# Shaping a nanobody against Blochmannia ribonuclease P protein

The target is the protein component of ribonuclease P from Blochmannia.

Target sequence: MNRKFLPKRARLLNLNEFIFVFQKPERVKTTGITLFSRSNRLGYPRIGLAISKKYVKYAHERNRIKRHIRETFRTCQHNLLAKDFVLTIRSKEIIYYKNKTLIQELEKLWYHHLC

Starting nanobody, numbered sequentially along the chain: EVQLVESGGGLVQPGGSLRLSCAASGRPVSDLVMAWYRQAPGKGRELVAGIVDANYIFYADSVKGRFTISRDNAKNTLYLQMNSLRPEDTAVYYCAAADKENILSLLIGEDDDTYWGQGTLVTVSS

This is the structural model for those sequences.
């Protein structure tokens, strides 16, 4: 299986990068997930994660969710619009999704942002 | 445990100015990250300006250069100086605060982990 690389430059890592999105955000929601986005001038998409302990208490569940977010983003990154994205979890119910369901919900979010 | 009370809203003509105040109680404003939000009729709440600490202030693109956020630690008060007001600035303005570790909750604009005031109405109309 051929996997596409997700370089470090494609991640939002510092506070300034997160603030950039929230200065002019667009929102798309699905069950328990809100995806904020803002067009950038980089020519490629970037992803930042905001998963609160309030909604996802255990670290292993946060890591599972983060892995699926990054994997689905990585797989489609070359087809996404050049936007900075911030993905947040706003429902405790998401921890009970089976992996297939979680992946499907994430793919719906990315689908809104294809070229 | 943190209470926020906004004041200073009113009716102003386009091109005019207003200064909003947000009096905080329960904790020093210096221990908090703070922001102004606004909500126009029929629209969602949007970030206007934020202050993380004395060296880190940011603005929504739509207000940059016209609005200035500041705070007075001695008076425990957050301010928003609004200049060159436009009809599209008409909204209820809310003061928001969070613990410094919860800055992403403040940026997201959700009720959880964020303290909110009751709002003050600003109307920009001739």
């Amino acid at each position: 299986m051929n996997r596409k690389f997700l370089p470090k430059r494609a991640r939002l890592l510092n506070l300034n990068e997160f603030i950039f999105v929230f200065q002019k955000p667009e929102r798309v929601k699905t069950t328990g997930i809100t995806l904020f986005s803002r067009s950038n001038r980089l020519g490629y998409p970037r992803i930042g994660l905001a998963i609160s302990k309030k909604y996802v208490k255990y670290a292993h569940e946060r890591n599972r969710i983060k892995r699926h977010i990054r994997e689905t983003f990585r797989t489609c990154q070359h087809n996404l619009l050049a936007k900075d994205f911030v993905l947040t979890i706003r429902s405790k119910e998401i921890i009970y999704y089976k992996n297939k369901t979680l992946i499907q919900e994430l793919e719906k979010l990315w689908y809104h942002h294809l070229c | 445990e943190v209470q926020l009370v906004e004041s200073g809203g009113g009716l102003v003509q386009p091109g005019g100015s207003l200064r909003l105040s947000c009096a905080a109680s329960g904790r020093p404003v210096s221990d908090l990250v703070m922001a102004w939000y606004r909500q126009a009729p029929g629209k969602g709440r949007e970030l206007v300006a934020g202050i993380v600490d004395a060296n880190y202030i940011f603005y929504a693109d739509s207000v940059k250069g016209r609005f200035t956020i500041s705070r007075d630690n001695a008076k425990n008060t957050l301010y928003l100086q609004m200049n060159s007001l436009r009809p599209e600035d008409t909204a209820v303005y809310y003061c928001a605060a969070a613990d410094k570790e919860n800055i992403l909750s403040l940026l997201i604009g959700e009720d959880d982990d964020t303290y909110w005031g009751q709002g003050t109405l600003v109307t920009v109309s001739s």

All structures and binding effects here are computed predictions rather than measurements.

## The CDR loops and the target's helical face

Q: How do the binder swaps Leu104Val, Glu110Trp and Asp113Trp change binding?

A: They sharply erode predicted binding, so the starting design remains the running best. Leu104 originally rests against target Phe18 and Ala50, Glu110 forms a salt bridge with target Arg90, and Asp113 grazes the surface. The mutant cannot be placed reliably, so a shortened hydrophobic anchor, lost charge and added bulk are all possible causes.

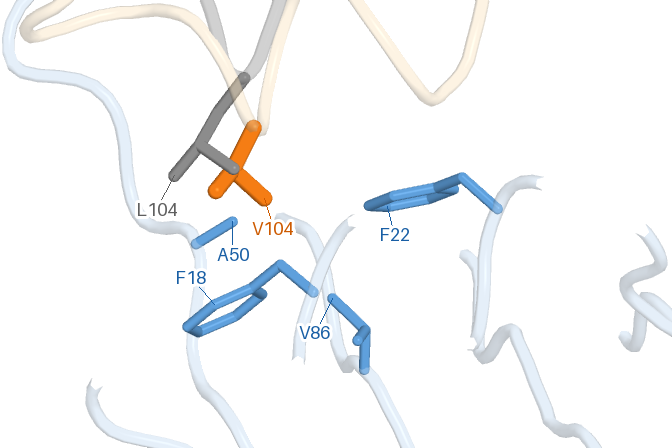
Leu104Val, with the old side chain gray, the new one orange, and target Phe18, Phe22, Ala50 and Val86 blue. Each close-up shows one of several predicted models, with close polar atoms joined by dashes; some don't hold up in repeat predictions, and the text doesn't count them.

Q: I need a binder at least as good as the running best. Does Val52Ile with Glu101Lys and Ser105Met clear that bar?

A: Yes, it is predicted to surpass it and becomes the running best. Ile52 packs against target Leu15, which valine only brushed, and Met105 reaches target Ser52, where serine had no lasting contact. Lys101 finds no steady partner. Elsewhere, binder Glu110 pairs with target Lys54, while binder Tyr56 loses target Leu15 and Asn16. The larger nonpolar side chains plausibly fill gaps.

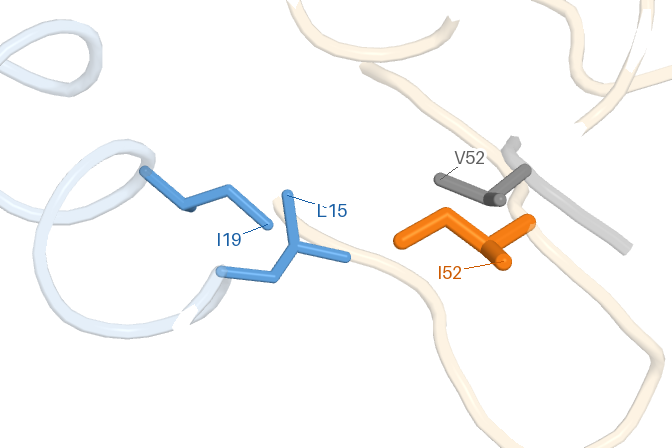
Val52Ile beside target Leu15 and Ile19.

Q: Does the mutant with Tyr56Val, Ile103Leu, Glu110Asp and Asp112Thr outperform the running best?

A: No, it is predicted to underperform badly. Binder positions 56 and 107 both lose target Ile19, and Asp110 lacks glutamate's salt bridge to target Lys54. Leu103 still meets target Leu15, and Thr112 hydrogen-bonds to target Lys54. The lost contacts may outweigh that new bond.

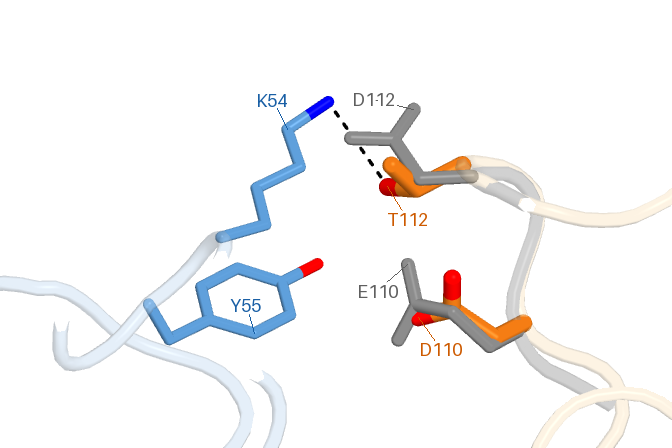
Asp112Thr and Glu110Asp near target Lys54 and Tyr55.

Q: Could Ile103Val with Leu107Trp cost the binder some of its grip?

A: Yes, the modelled grip loosens greatly. In the running best, Ile103 touches target Leu15, while Leu107 lies against target Ile19 and Phe22. No dependable arrangement emerges for the mutant. Tryptophan may be too bulky for leucine's place against the helix.

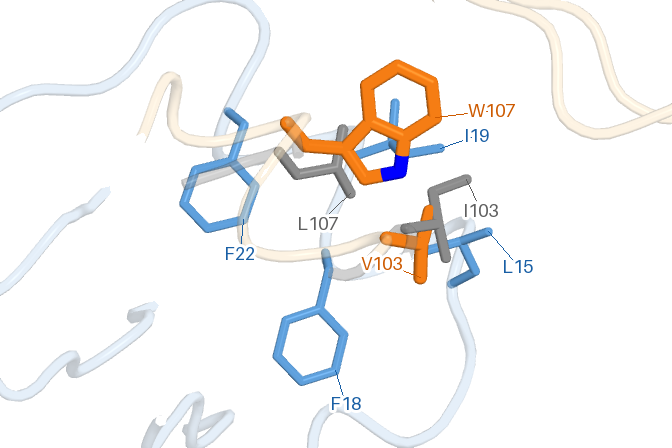
Leu107Trp and Ile103Val with target Leu15, Phe18, Ile19 and Phe22.

## The hydrophobic patch and its polar rim

Q: How would Glu110Asp, Asp111Glu and Asp112Thr change engagement with the target?

A: Predicted engagement is about unchanged, and the running best stays. Position 110 exchanges its bridge to target Lys54 for glancing contacts, position 111 remains unengaged, and Thr112 leans on target Lys54 as aspartate did. Since Glu110Asp and Asp112Thr are tolerated here, their earlier companions Tyr56Val and Ile103Leu look likelier causes of that mutant's drop.

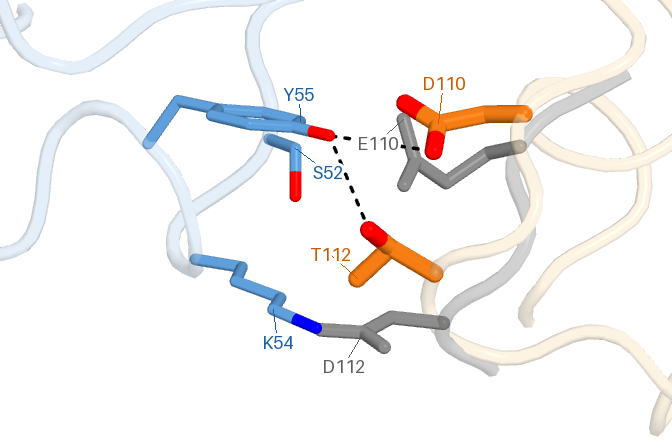
Glu110Asp and Asp112Thr near target Ser52, Lys54 and Tyr55.

Q: What do Tyr56Lys, Tyr59Ser, Ile108Thr and Asp113Thr do to binding?

A: They boost predicted binding, and all are carried forward. Lys56 trades tyrosine's packing against target Ile19 for a hydrogen bond to target Asn16. Ser59 keeps the backbone hydrogen bond to target Gln23, and position 113 stays free. Thr108, branched like isoleucine but smaller and more polar, keeps target Phe22 and Thr88 and meets Phe36 instead of Ala50. Binder Glu110 leaves target Lys54 and bonds to target Thr34. No single swap can claim the gain.

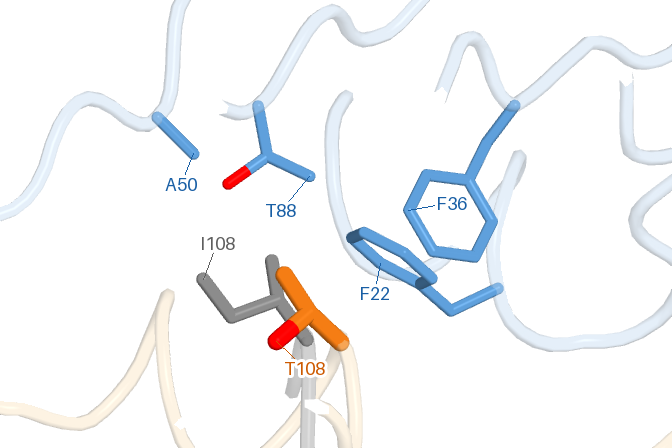
Ile108Thr among target Phe22, Phe36, Ala50 and Thr88.

Q: Is the mutant with Ile103Val and Asp112Thr at least as good as the running best?

A: Yes, it roughly matches it in the prediction, without replacing it. Val103 preserves the contact with target Leu15. Thr112 still lies against target Lys54, with a hydrogen bond that may offset the lost salt bridge. This tolerance of Val103 points to Leu107Trp in the earlier loss.

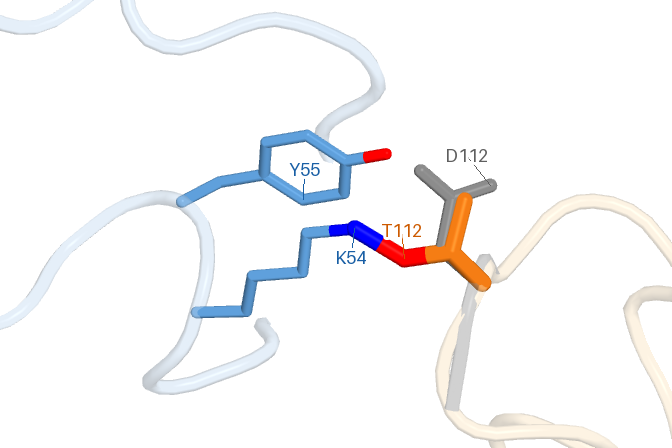
Asp112Thr beside target Lys54 and Tyr55.

Q: Is it fair to say that Lys56Arg, Ser59Tyr, Met105Asp and Glu110Asp together beat the running best?

A: No, their computed binding is weaker. Arg56 loses the bond to target Asn16, and Asp105 gives up methionine's packing against target Ala50 and Ser52. Asp110 drops salt bridges to target Arg27 and Lys29, along with the bond to Thr34. Tyr59 keeps its backbone bond and binder Thr108 gains hydrogen bonding to target Arg90, apparently without making up the difference.

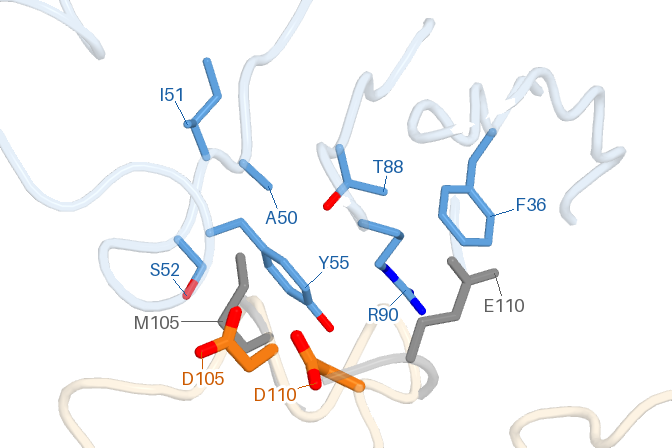
Glu110Asp and Met105Asp with target Ala50, Ser52, Tyr55 and Arg90.

Q: Could Ile103Leu, Leu104Ile and Leu107Arg cost the binder some grip?

A: Yes, its predicted hold is far looser. The original side chains cover target Leu15, Phe18, Ala50 and Phe22, and the mutant has no trustworthy placement. Burying arginine's charge against target Phe22 is a plausible penalty, though altered branching at 103 and 104 could contribute.

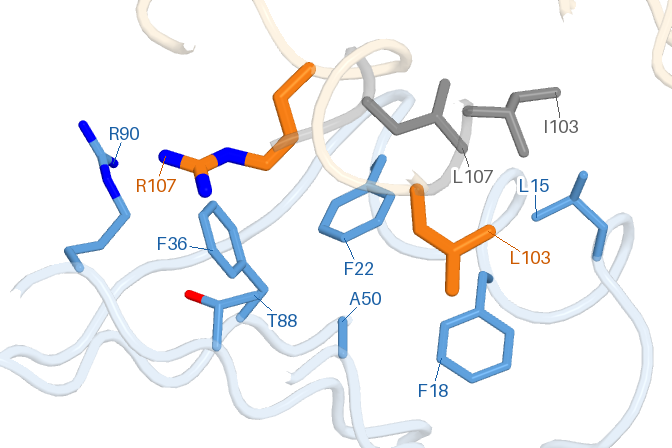
Leu107Arg and Ile103Leu with target Leu15, Phe18, Phe22 and Phe36.

Q: How would Asn102Asp with Thr108Ala affect engagement?

A: Modelled engagement stays about level, and neither swap is kept. Position 102 has no steady contact either way. Ala108 still touches target Phe22 and Phe36 but loses target Thr88, suggesting that a small side chain can supply much of the packing here.

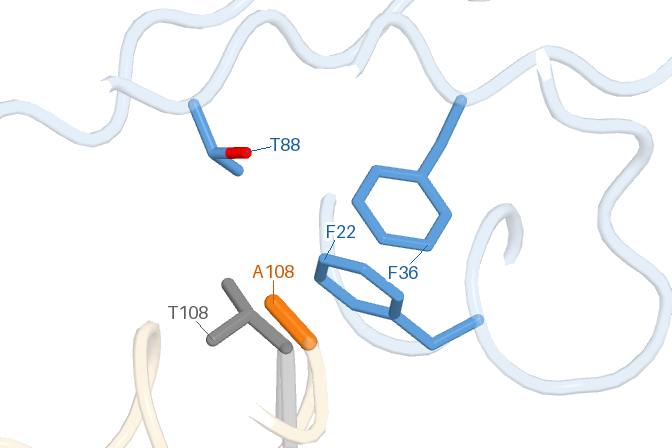
Thr108Ala against target Phe22, Phe36 and Thr88.

## The CDR2 edge

Q: How do Asn55Arg, Ser59Tyr and Asn102Asp alter binding?

A: They leave predicted binding much as it is, so the running best stands. Positions 55 and 102 have no stable target partner before or after. Position 59 bonds to target Gln23 through the backbone, which may explain why serine and tyrosine both serve.

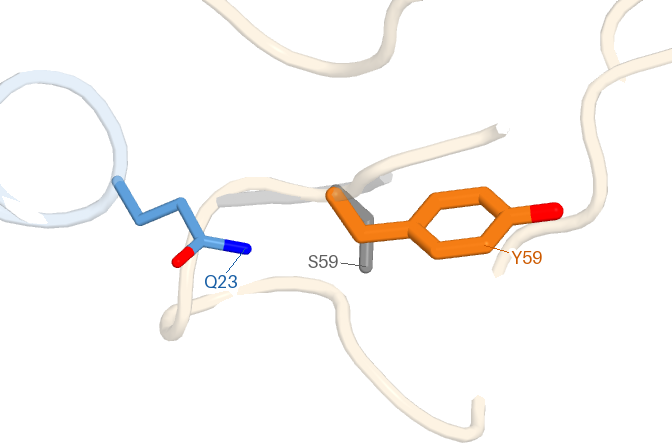
Ser59Tyr beside target Gln23.

## CDR3 between the target's helix and strands

Q: Does Asn102Asp with Glu110Asp clear the bar set by the running best?

A: Yes, it is predicted to surpass it and takes over as the running best. Asp102 remains unengaged. Position 110 leaves target Arg27, Lys29 and Thr34 to hydrogen-bond with target Tyr55 and form a salt bridge with target Arg90. Binder Thr108 also bonds to that arginine. The shorter acid may suit this site, but it only grazed it in earlier mutants, so any benefit seems to depend on the accompanying residues.

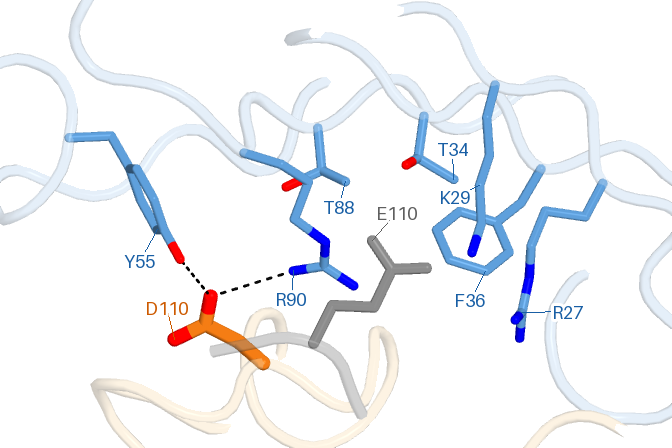
Glu110Asp with target Arg27, Lys29, Thr34, Tyr55 and Arg90.

Q: Does the mutant with Ser59Tyr, Met105Asp and Thr108Ala outperform the running best?

A: No, it is expected to bind less well. Tyr59 retains its backbone bond, but Asp105 loses target Ala50 and only skims Ser52. Ala108, lacking threonine's hydroxyl, no longer holds target Thr88 or Arg90. Both mutants carrying Met105Asp decline, which suggests that methionine's packing matters, although that swap is never tested alone.

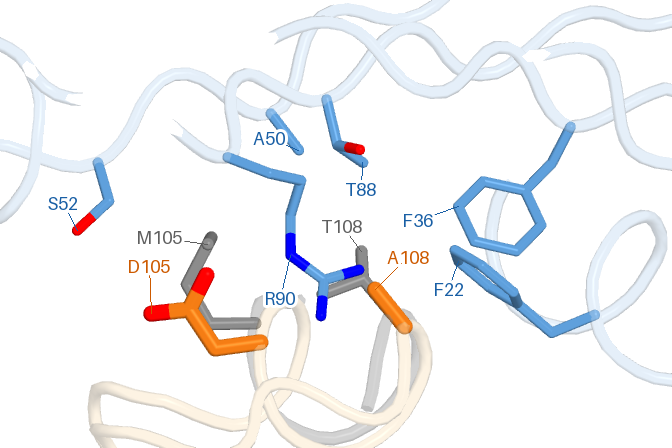
Thr108Ala and Met105Asp with target Phe22, Phe36, Ala50, Ser52, Thr88 and Arg90.

Q: Could Lys56Ser with Leu107Val cost some grip?

A: Yes, the computed grip slackens markedly. Ser56 loses lysine's faint contacts with the target helix. Val107 keeps target Phe22 and adds Ile19, but binder Ile52 loses target Leu15, and binder Thr108 loses target Phe36 and some bonding to Arg90. Shorter side chains may shift the loops, though the contacts do not fully explain so large a drop.

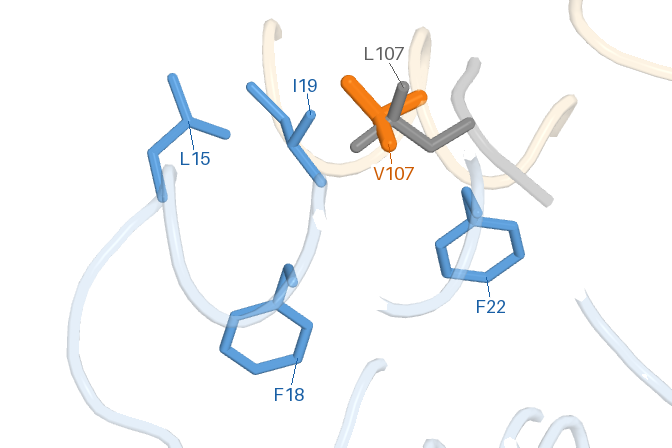
Leu107Val with target Leu15, Phe18, Ile19 and Phe22.

Q: How would Phe58Trp, Met105Val, Leu107Lys and Thr108Asp change engagement?

A: They greatly weaken predicted engagement and are not kept. In the running best, Phe58 covers target Ile19, Met105 covers target Ala50 and Ser52, and Leu107 and Thr108 meet target Phe22. The mutant's binding position is uncertain. Charges probably suit this aromatic patch poorly, though the size changes at 58 and 105 may also hurt.

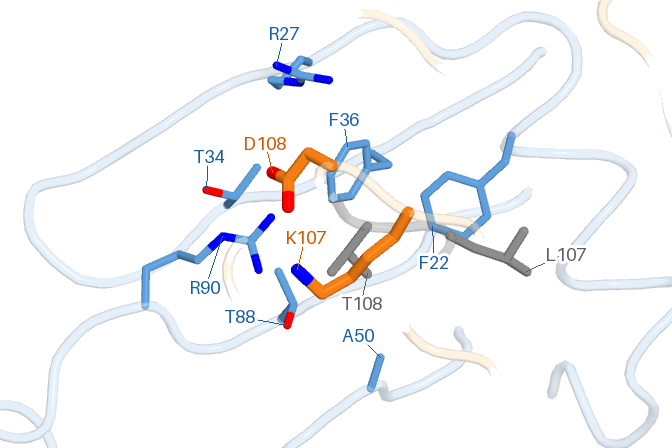
Thr108Asp and Leu107Lys, laid onto the earlier design's pose, near target Phe22, Phe36, Thr88 and Arg90.

## The whole interface

The overall best carries Val52Ile, Tyr56Lys, Tyr59Ser, Glu101Lys, Asn102Asp, Ser105Met, Ile108Thr, Glu110Asp and Asp113Thr. It is predicted to bind far better than the start, with a confidently modelled interface.

Final sequence: EVQLVESGGGLVQPGGSLRLSCAASGRPVSDLVMAWYRQAPGKGRELVAGIIDANKIFSADSVKGRFTISRDNAKNTLYLQMNSLRPEDTAVYYCAAADKKDILMLLTGDDDTTYWGQGTLVTVSS

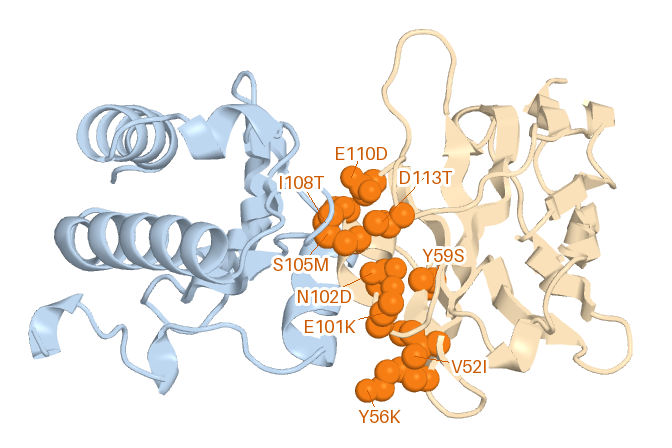
The final complex, with the target pale blue, the binder pale orange and side chains that differ from the start as orange spheres.

The predictions favor nonpolar cover for target Leu15, Phe18, Ile19 and Phe22, supplied by binder Leu47, Ile52, Phe58, Ile103, Leu104 and Leu107. Valine is tolerated at 103, but every mutant replacing Leu107 fares far worse, always alongside other swaps. Next to this core, they favor a long, uncharged methionine at 105 and a threonine at 108 that can both pack and hydrogen-bond.

At the rim, the favored design pairs binder Asp61 with target Arg38, binder Asp110 with target Tyr55 and Arg90, and binder Asp112 with target Lys54, where threonine also appears acceptable. Backbone bonds from binder positions 59 and 61 hold target Gln23. The predictions argue against charge or a change of size at 107, aspartate at 105 or 108, and tryptophan substitutions at the interface, though each warning rests on combined swaps.